# Fitting a minibinder to a DUF6573 family protein

How does a small helical protein hold on to a surface that is part grease, part charge and part bare backbone? This site on a DUF6573 family protein from Castellaniella posed that problem. Its helices, strands and loops mixed nonpolar side chains, which tend to favor burial, with polar groups that need new partners once water is displaced.

The target sequence: MNTYEVGHGNRLSSRAQAIRDGRLIDITRQAGRVGFRVPVAITRAAWQDCVEWADTTASHETEDCRLHDLLRELNERAVLASELDPEGVALMRFYRVPAGAEHTVAEVTTLALHSGMDEHDMPIITISLAGEADYSAA

The starting 72-residue minibinder: SLSFLNKLSDKQYFRTILFLYAVIGMPEKREKFGITDEQAQKALDIAKKRGLPKVYELLKKKFKEAGFEVKD

Co-folded model of the target and the binder:
Amino acid sequence: MNTYEVGHGNRLSSRAQAIRDGRLIDITRQAGRVGFRVPVAITRAAWQDCVEWADTTASHETEDCRLHDLLRELNERAVLASELDPEGVALMRFYRVPAGAEHTVAEVTTLALHSGMDEHDMPIITISLAGEADYSAA
Amino acid sequence: SLSFLNKLSDKQYFRTILFLYAVIGMPEKREKFGITDEQAQKALDIAKKRGLPKVYELLKKKFKEAGFEVKD
């Protein structure tokens, strides 16, 4: 049985299927604005943790601002992180106010920035929570 | 400084270079962190050895656009 079954006879890569299913969210445009030079996607878990904003608290912060801050920090800090993990994964501590928090105090989480290649052997980046599956197609 | 690159395996080296180039795309940041022609050439040679022709062509194009002296 095909791993990526589609009713039109075409196959989708694992990454393309994850984007179709919403398990990865394509953020290439916003990443390019802060200096990323390849396609970038973020996992749903990382999005929910760091970007998505709960409907229960008053805040001037928006999802657009939260994403911009995340991408800017990752882009600026990635050079230093490359010294820590030469396997193509950079682990970075990131402070944000968690969605649904009872107060507006920033808390740390650990994000992973995976460099890899898509099904066409083109460079891509995936941002996830630490320990998540790598969506970089081989 | 990027001196640690001399201690990496080919796999680690290639992924580190790809990561740095993909993430640090602005010329002033690349110049600040000192990727040399030899380091760029090594990354291209590794892409060829690994059988990654699309990555090879992309890196070659981008390195030449950035002013690196690289060979086929």
């Amino acid at each position: 049985m095909n791993t990526y079954e589609v009713g039109h006879g075409n196959r989708l890569s694992s990454r393309a299927q994850a984007i179709r299913d919403g398990r990865l969210i394509d953020i290439t445009r916003q990443a390019g604005r802060v200096g990323f030079r390849v396609p970038v996607a973020i996992t749903r878990a990382a999005w929910q943790d760091c970007v998505e904003w709960a409907d229960t608290t008053a805040s001037h912060e928006t999802e657009d601002c939260r994403l911009h801050d995340l991408l800017r920090e990752l882009n600026e800090r990635a050079v230093l992180a490359s010294e820590l993990d030469p396997e193509g994964v950079a682990l970075m501590r990131f402070y944000r106010v968690p969605a649904g928090a009872e107060h507006t105090v920033a808390e740390v989480t650990t994000l992973a920035l995976h460099s890899g290649m898509d099904e066409h052997d083109m460079p891509i980046i995936t941002i996830s929570l630490a320990g998540e599956a790598d969506y970089s197609a081989a | 400084s990027l001196s640690f690159l001399n201690k990496l395996s080919d796999k680690q080296y290639f992924r580190t270079i790809l990561f740095l180039y993909a993430v640090i795309g602005m010329p002033e940041k690349r110049e600040k962190f000192g990727i040399t022609d030899e380091q760029a050439q090594k990354a291209l040679d590794i892409a060829k050895k690994r059988g990654l022709p699309k990555v090879y062509e992309l890196l070659k194009k981008k390195f030449k656009e950035a002013g690196f002296e690289v060979k086929d």

All structures and effects described here came from computation, and none was measured by experiment.

At the start, the binder's second helix laid Phe19, Ala22 and Val23 against the target, while binder Leu52, Lys54 and Leu58 met the target stretch from Met117 to Pro123. At each step, a script made one or more replacements in the current lead, the best design up to that point.

## Step 1: Glu69Lys

Under Glu69Lys, predicted binding was worse. Binder Glu69 sat in a loop with no lasting hold on the target, and the lysine variant could not be placed reliably. The contacts did not explain the cost of this charge reversal, and the starting design remained the lead.

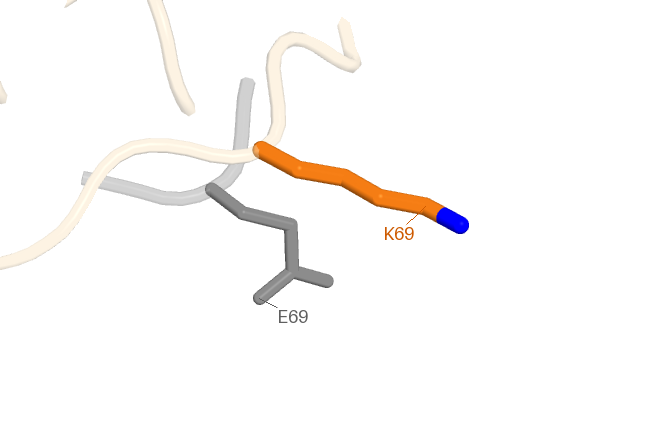
Glu69Lys, with the old side chain gray and the new one orange; target residues, blue in the close-ups, were too distant to draw here. The close-ups each come from a single predicted structure, whose polar contacts are dashed; a bond that most other predictions lack is treated as absent in the text.

## Step 2: Gly25Asp

Gly25Asp was worth a look, because it was predicted to impair binding. Binder Gly25, in the loop after helix 2, grazed target Arg37. An aspartate might in principle pair with that arginine, but no dependable pose emerged. The loop may have needed glycine's small size or flexibility. Gly25 stayed.

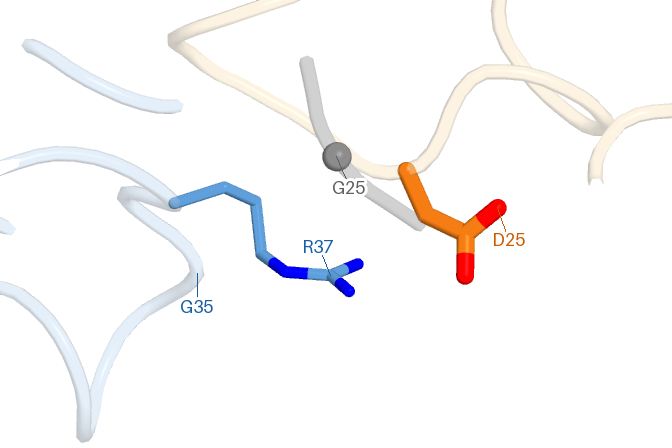
Gly25Asp beside target Gly35 and Arg37.

## Step 3: Leu52Asp

Applied to the current lead, Leu52Asp disfavored modelled binding and was discarded. From a binder loop, Leu52 had rested against target Met117 and Asp121. The variant's placement was uncertain, but it plausibly lost nonpolar cover for the methionine while bringing like charges together.

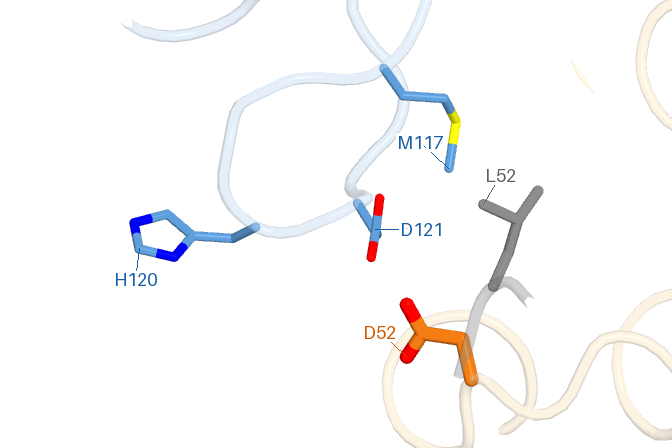
Leu52Asp with target Met117, His120 and Asp121.

## Step 4: Gly25Ala

With Gly25Ala, computed binding was worse, so glycine was kept again. Its light touch on target Arg37 gave way to an unresolved pose. Since even a methyl group was unfavorable, charge alone probably did not explain the aspartate result. Tight space, or a backbone turn that suits glycine, would fit both.

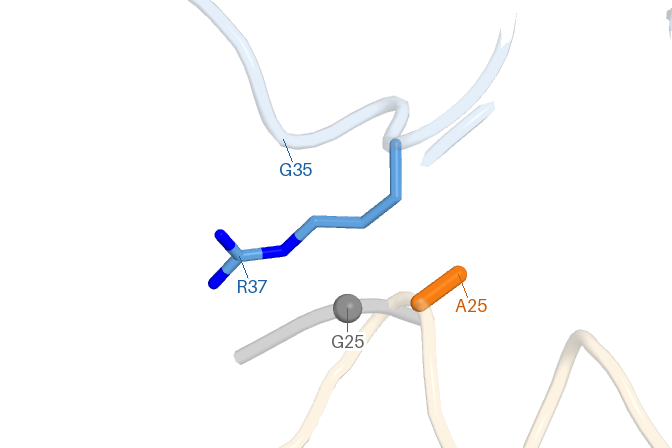
Gly25Ala laid onto the earlier design's pose, near target Gly35 and Arg37.

## Step 5: Val23Leu

Val23Leu deserved a look, because it impaired predicted binding. Binder Val23, on helix 2, had nestled against target Phe36, Asn75 and Ala78, whereas leucine gave no trustworthy arrangement. Both are nonpolar, which suggested that leucine's extra length or different branching was the trouble. Valine was retained.

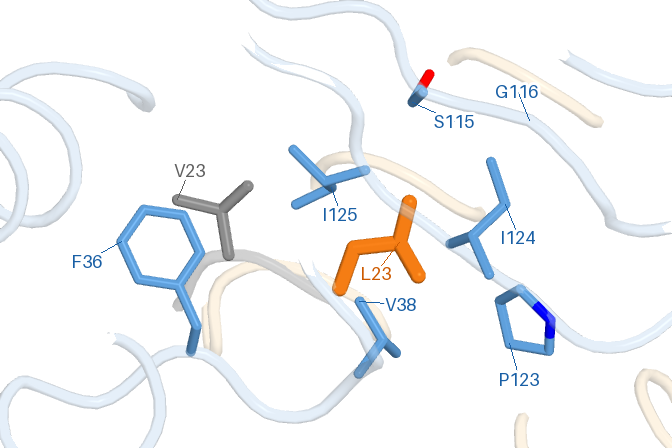
Val23Leu among target residues including Phe36, Val38, Pro123 and Ile125.

## Step 6: Phe19Tyr

Made in the current lead, Phe19Tyr was predicted to disfavor binding and was dropped. On binder helix 2, Phe19 had lain against target Ala78, Ser82, Ala90, Leu113 and Ser115. Tyrosine adds only a hydroxyl, which may have lacked room or a hydrogen-bond partner there, although the pose was too uncertain to tell.

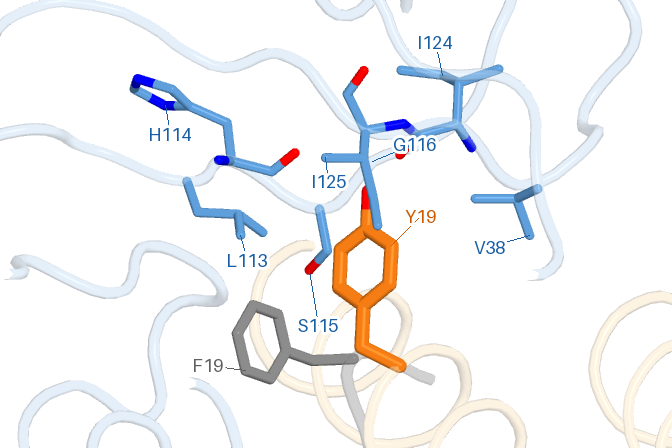
Phe19Tyr laid onto the earlier design's pose, with target Val38, Leu113, Ser115 and Ile125 among the residues drawn.

## Step 7: Leu18Phe, Leu52Ser and Val55Ile

Under Leu18Phe, Leu52Ser and Val55Ile together, modelled binding was worse, and none was kept. Binder Leu18 on helix 2 and Val55 on helix 5 had both brushed target Pro123, while Leu52 leaned on target Met117 and Asp121. The variant had no reliable pose. Making position 52 polar echoed step 3, but either enlarged side chain could also have been responsible.

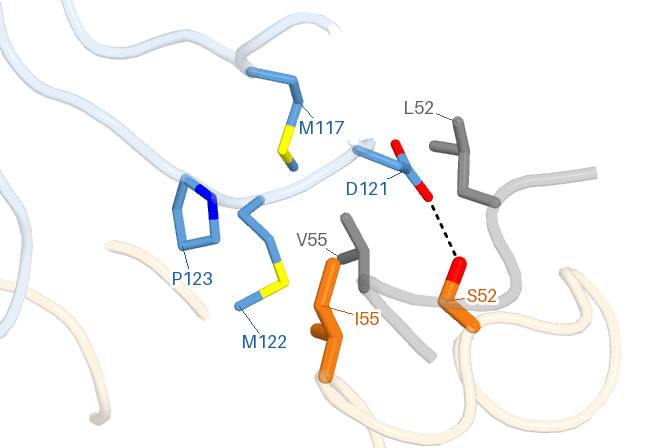
Val55Ile and Leu52Ser with target Met117, Asp121, Met122 and Pro123.

## Step 8: Thr16Ser, Lys29Val and Lys64Arg

The set of Thr16Ser, Lys29Val and Lys64Arg merited attention, because it improved predicted binding. Binder position 16, on helix 2, only skimmed target Pro86 before and after, and positions 29 and 64, on helices 3 and 5, made no consistent target contact.

Elsewhere, binder Tyr21 gained packing against target Val38, while binder Val23 lost it against target Phe36. An indirect adjustment of the fit seemed possible, but no single replacement could be credited. All three entered the current lead.

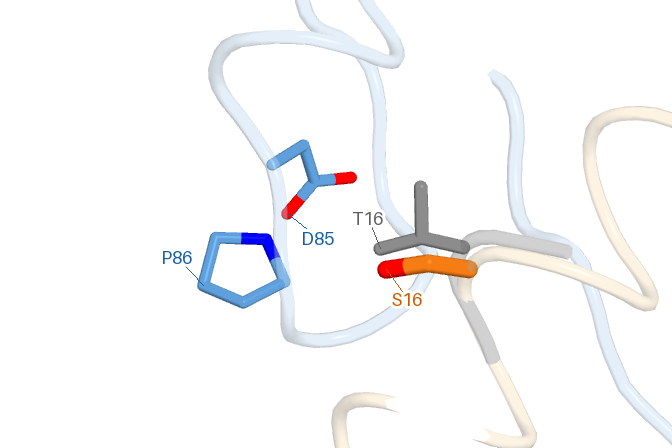
Thr16Ser beside target Asp85 and Pro86.

## Step 9: Ser1Ala

Applied to the current lead, Ser1Ala was about neutral for computed binding. The serine at the binder's amino terminus had made glancing contact with target Glu83, and alanine made none that persisted. The hydroxyl apparently contributed little, and the lead was left as it was.

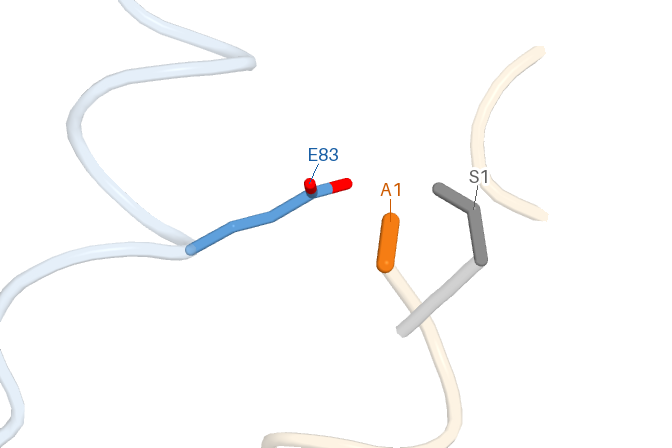
Ser1Ala near target Glu83, with the old binder laid onto the new pose.

## Step 10: Leu52Pro

Under Leu52Pro, binding was predicted to be far worse. The binder gave up the leucine that met target Met117 and Asp121, and could no longer be positioned with confidence. Every variant tried here had removed a long nonpolar side chain, a likely shared cost, and proline may also have distorted the loop. Leu52 stayed.

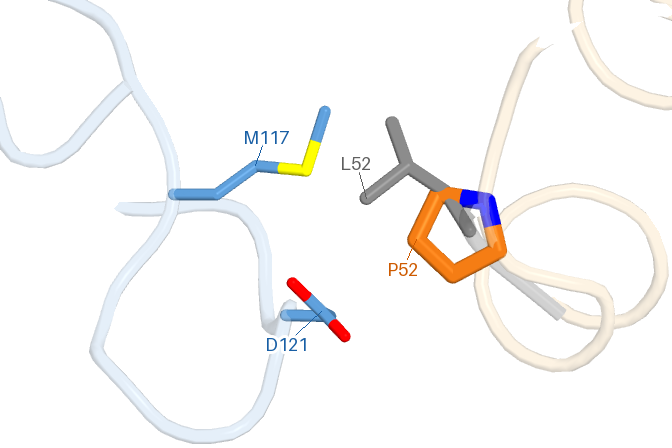
Leu52Pro with target Met117 and Asp121.

## Step 11: Pro27Ala

Pro27Ala was worth a look, because it improved modelled binding. Neither residue at this position in binder helix 3 steadily engaged the target, and binder Phe19 lost its contact with target Ala90, so the contacts did not account for the gain. Alanine may have let the helix settle differently. It was carried forward.

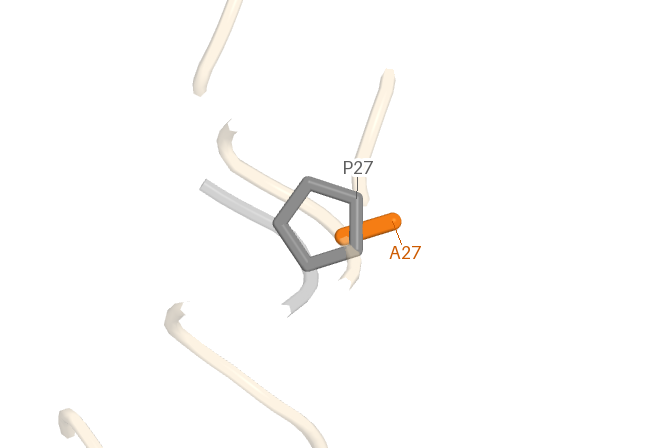
Pro27Ala, with no target residue near enough to draw.

## Step 12: Met26Ala

Introduced into the current lead, Met26Ala favored predicted binding and was adopted. This position, also in helix 3, had no stable target contact with either side chain. However, binder Phe19 regained target Ala90, and binder Val23 regained target Phe36. Trimming a bulky residue nearby may have helped helix 2 seat itself.

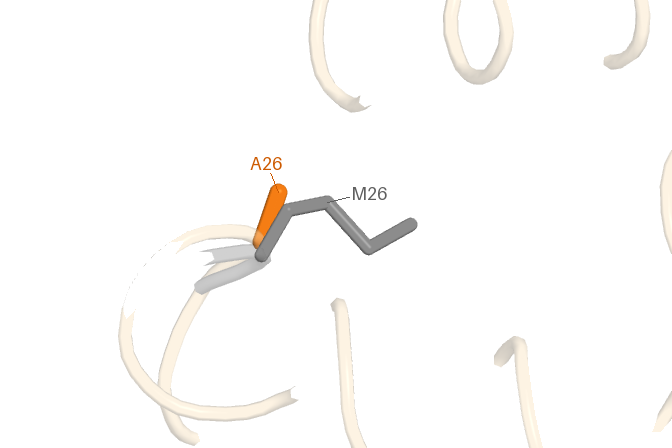
Met26Ala, with no target residue within drawing distance.

## Step 13: Ser1Ala, Ala22Gln and Ile24Trp

With Ser1Ala, Ala22Gln and Ile24Trp, computed binding was much worse, and the set was rejected. On binder helix 2, Ala22 had formed a backbone-to-backbone hydrogen bond with target Arg37 and fitted against Val38 and Ile125. Binder Ile24 had bonded to that arginine through its backbone and rested on target Val79.

The variant yielded no credible pose. Ser1 had no steady contact, and its replacement had been neutral earlier, so crowding by glutamine, tryptophan or both was the likelier cause.

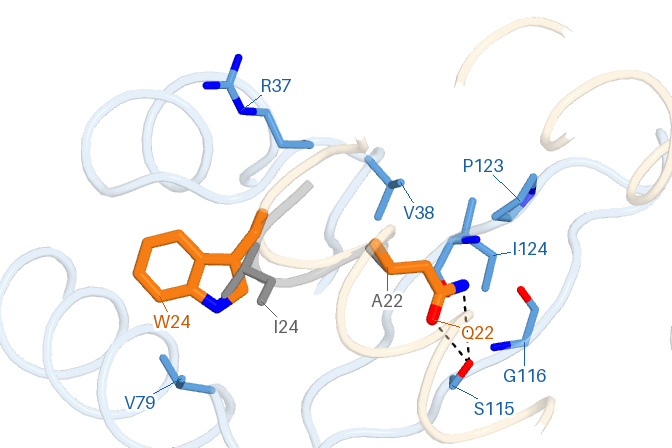
Ala22Gln and Ile24Trp among target residues including Arg37, Val38, Val79 and Pro123.

## Step 14: Ser16Val, Tyr21Leu and Arg64Lys

The combination of Ser16Val, Tyr21Leu and Arg64Lys was instructive, because it sharply impaired predicted binding. Binder Tyr21, on helix 2, had lain against target Arg37 and Val38, whereas leucine scarcely reached the arginine. Binder Val16 added only faint contact with target Leu84 and Asp85 to its touch on Pro86, and position 64 remained unengaged. Losing the aromatic ring was a plausible cause, though it was not tested alone. The lead was unchanged.

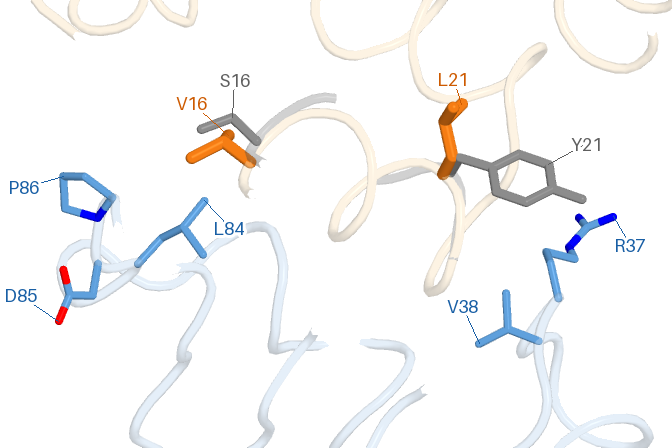
Ser16Val and Tyr21Leu with target Arg37, Val38, Leu84, Asp85 and Pro86.

## Step 15: Arg15Trp

Applied to the current lead, Arg15Trp strongly disfavored modelled binding. From binder helix 2, Arg15 had formed a salt bridge with target Glu87 and hydrogen bonds to the backbone of Glu87 and Ala137. Tryptophan instead lay against target Gly88, Ser115, Gly116 and Met117, and binder Leu52 lost its packing with target Asp121. The new contacts apparently could not repay the lost polar bonds, so arginine was kept.

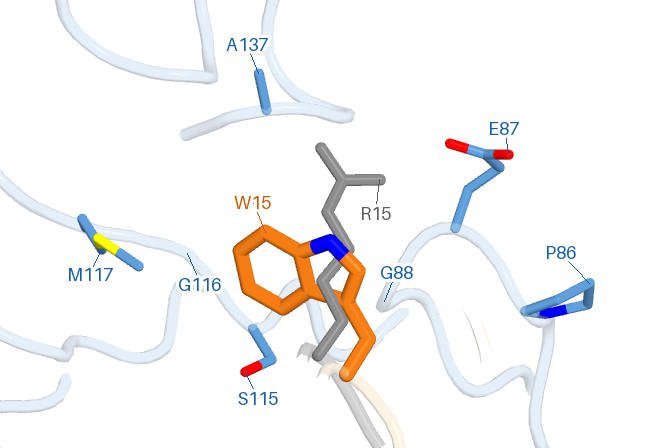
Arg15Trp with target residues including Glu87, Gly88, Ser115, Met117 and Ala137.

## Step 16: Leu58Trp

Under Leu58Trp, predicted binding was far worse. Leu58, on binder helix 5, had met target Pro123, and tryptophan reached Met122 as well. Elsewhere, though, binder Leu8 lost target Pro86, binder Phe19 lost target Ala90, and the salt bridge from binder Arg15 to target Glu87 broke. The large ring may have acted as a wedge that shifted the binder. Leucine remained.

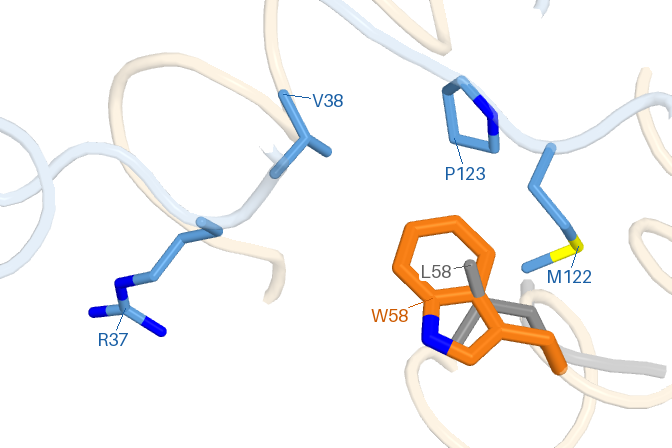
Leu58Trp with target Arg37, Val38, Met122 and Pro123.

## Step 17: Val23Gln

Val23Gln merited a look, because it greatly impaired computed binding. In the current lead, Val23 sat against target Phe36, Asn75 and Val79, with its backbone hydrogen-bonded to Asn75. The glutamine variant had no dependable placement and was set aside. Like leucine, glutamine is longer than valine and may not have fitted, and burying its amide could have added a penalty.

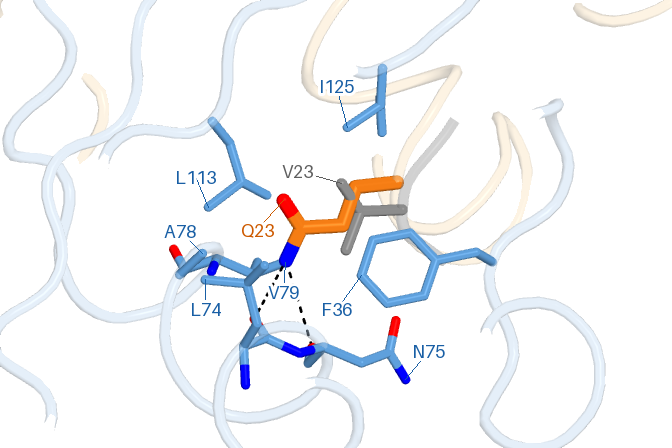
Val23Gln among target residues including Phe36, Asn75, Ala78 and Val79.

## The resulting design

The best design was the lead from step 12: SLSFLNKLSDKQYFRSILFLYAVIGAAEVREKFGITDEQAQKALDIAKKRGLPKVYELLKKKFREAGFEVKD

It carried Thr16Ser, Met26Ala, Pro27Ala, Lys29Val and Lys64Arg. Its predicted binding was far better than the start's, and its interface was modelled with confidence. None of these residues did more than graze the target, which suggested that the gains were indirect.

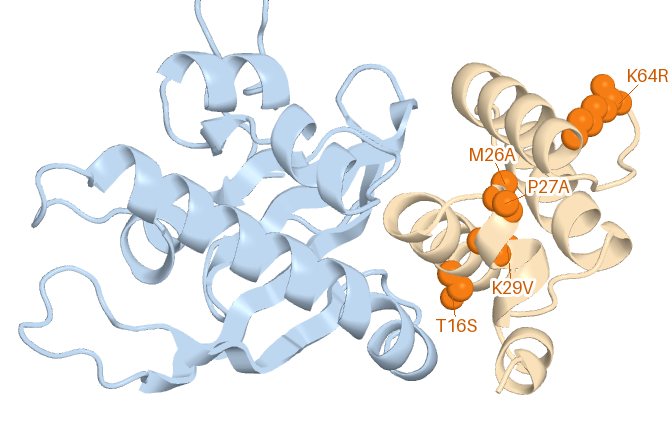
The final complex, with the target pale blue, the binder pale orange and the side chains that differ from the start as orange spheres.

## What this target wants from a binder

The predictions favored a closely fitted helix 2 at the center of the interface. That meant an unsubstituted aromatic ring at binder position 19, against target Ala78, Ala90, Leu113 and Ser115, and a compact valine at 23, against target Phe36, Asn75 and Val79. The best design also kept a small Ala22 and an aliphatic Ile24, whose backbones bonded to target Arg37, and an aromatic Tyr21 against target Arg37 and Val38, although these three were only changed in combinations.

Around that center, the models preferred arginine at binder position 15 to pair with target Glu87, glycine in the loop at 25, and leucines at 52 and 58 to cover target Met117, Asp121 and Pro123.

They disfavored extra bulk at established contacts, polar groups in place of nonpolar packing, and trading the salt bridge for an aromatic ring. Predicted improvement came from keeping the contact residues intact and adjusting the binder around them, most clearly with alanines at positions 26 and 27.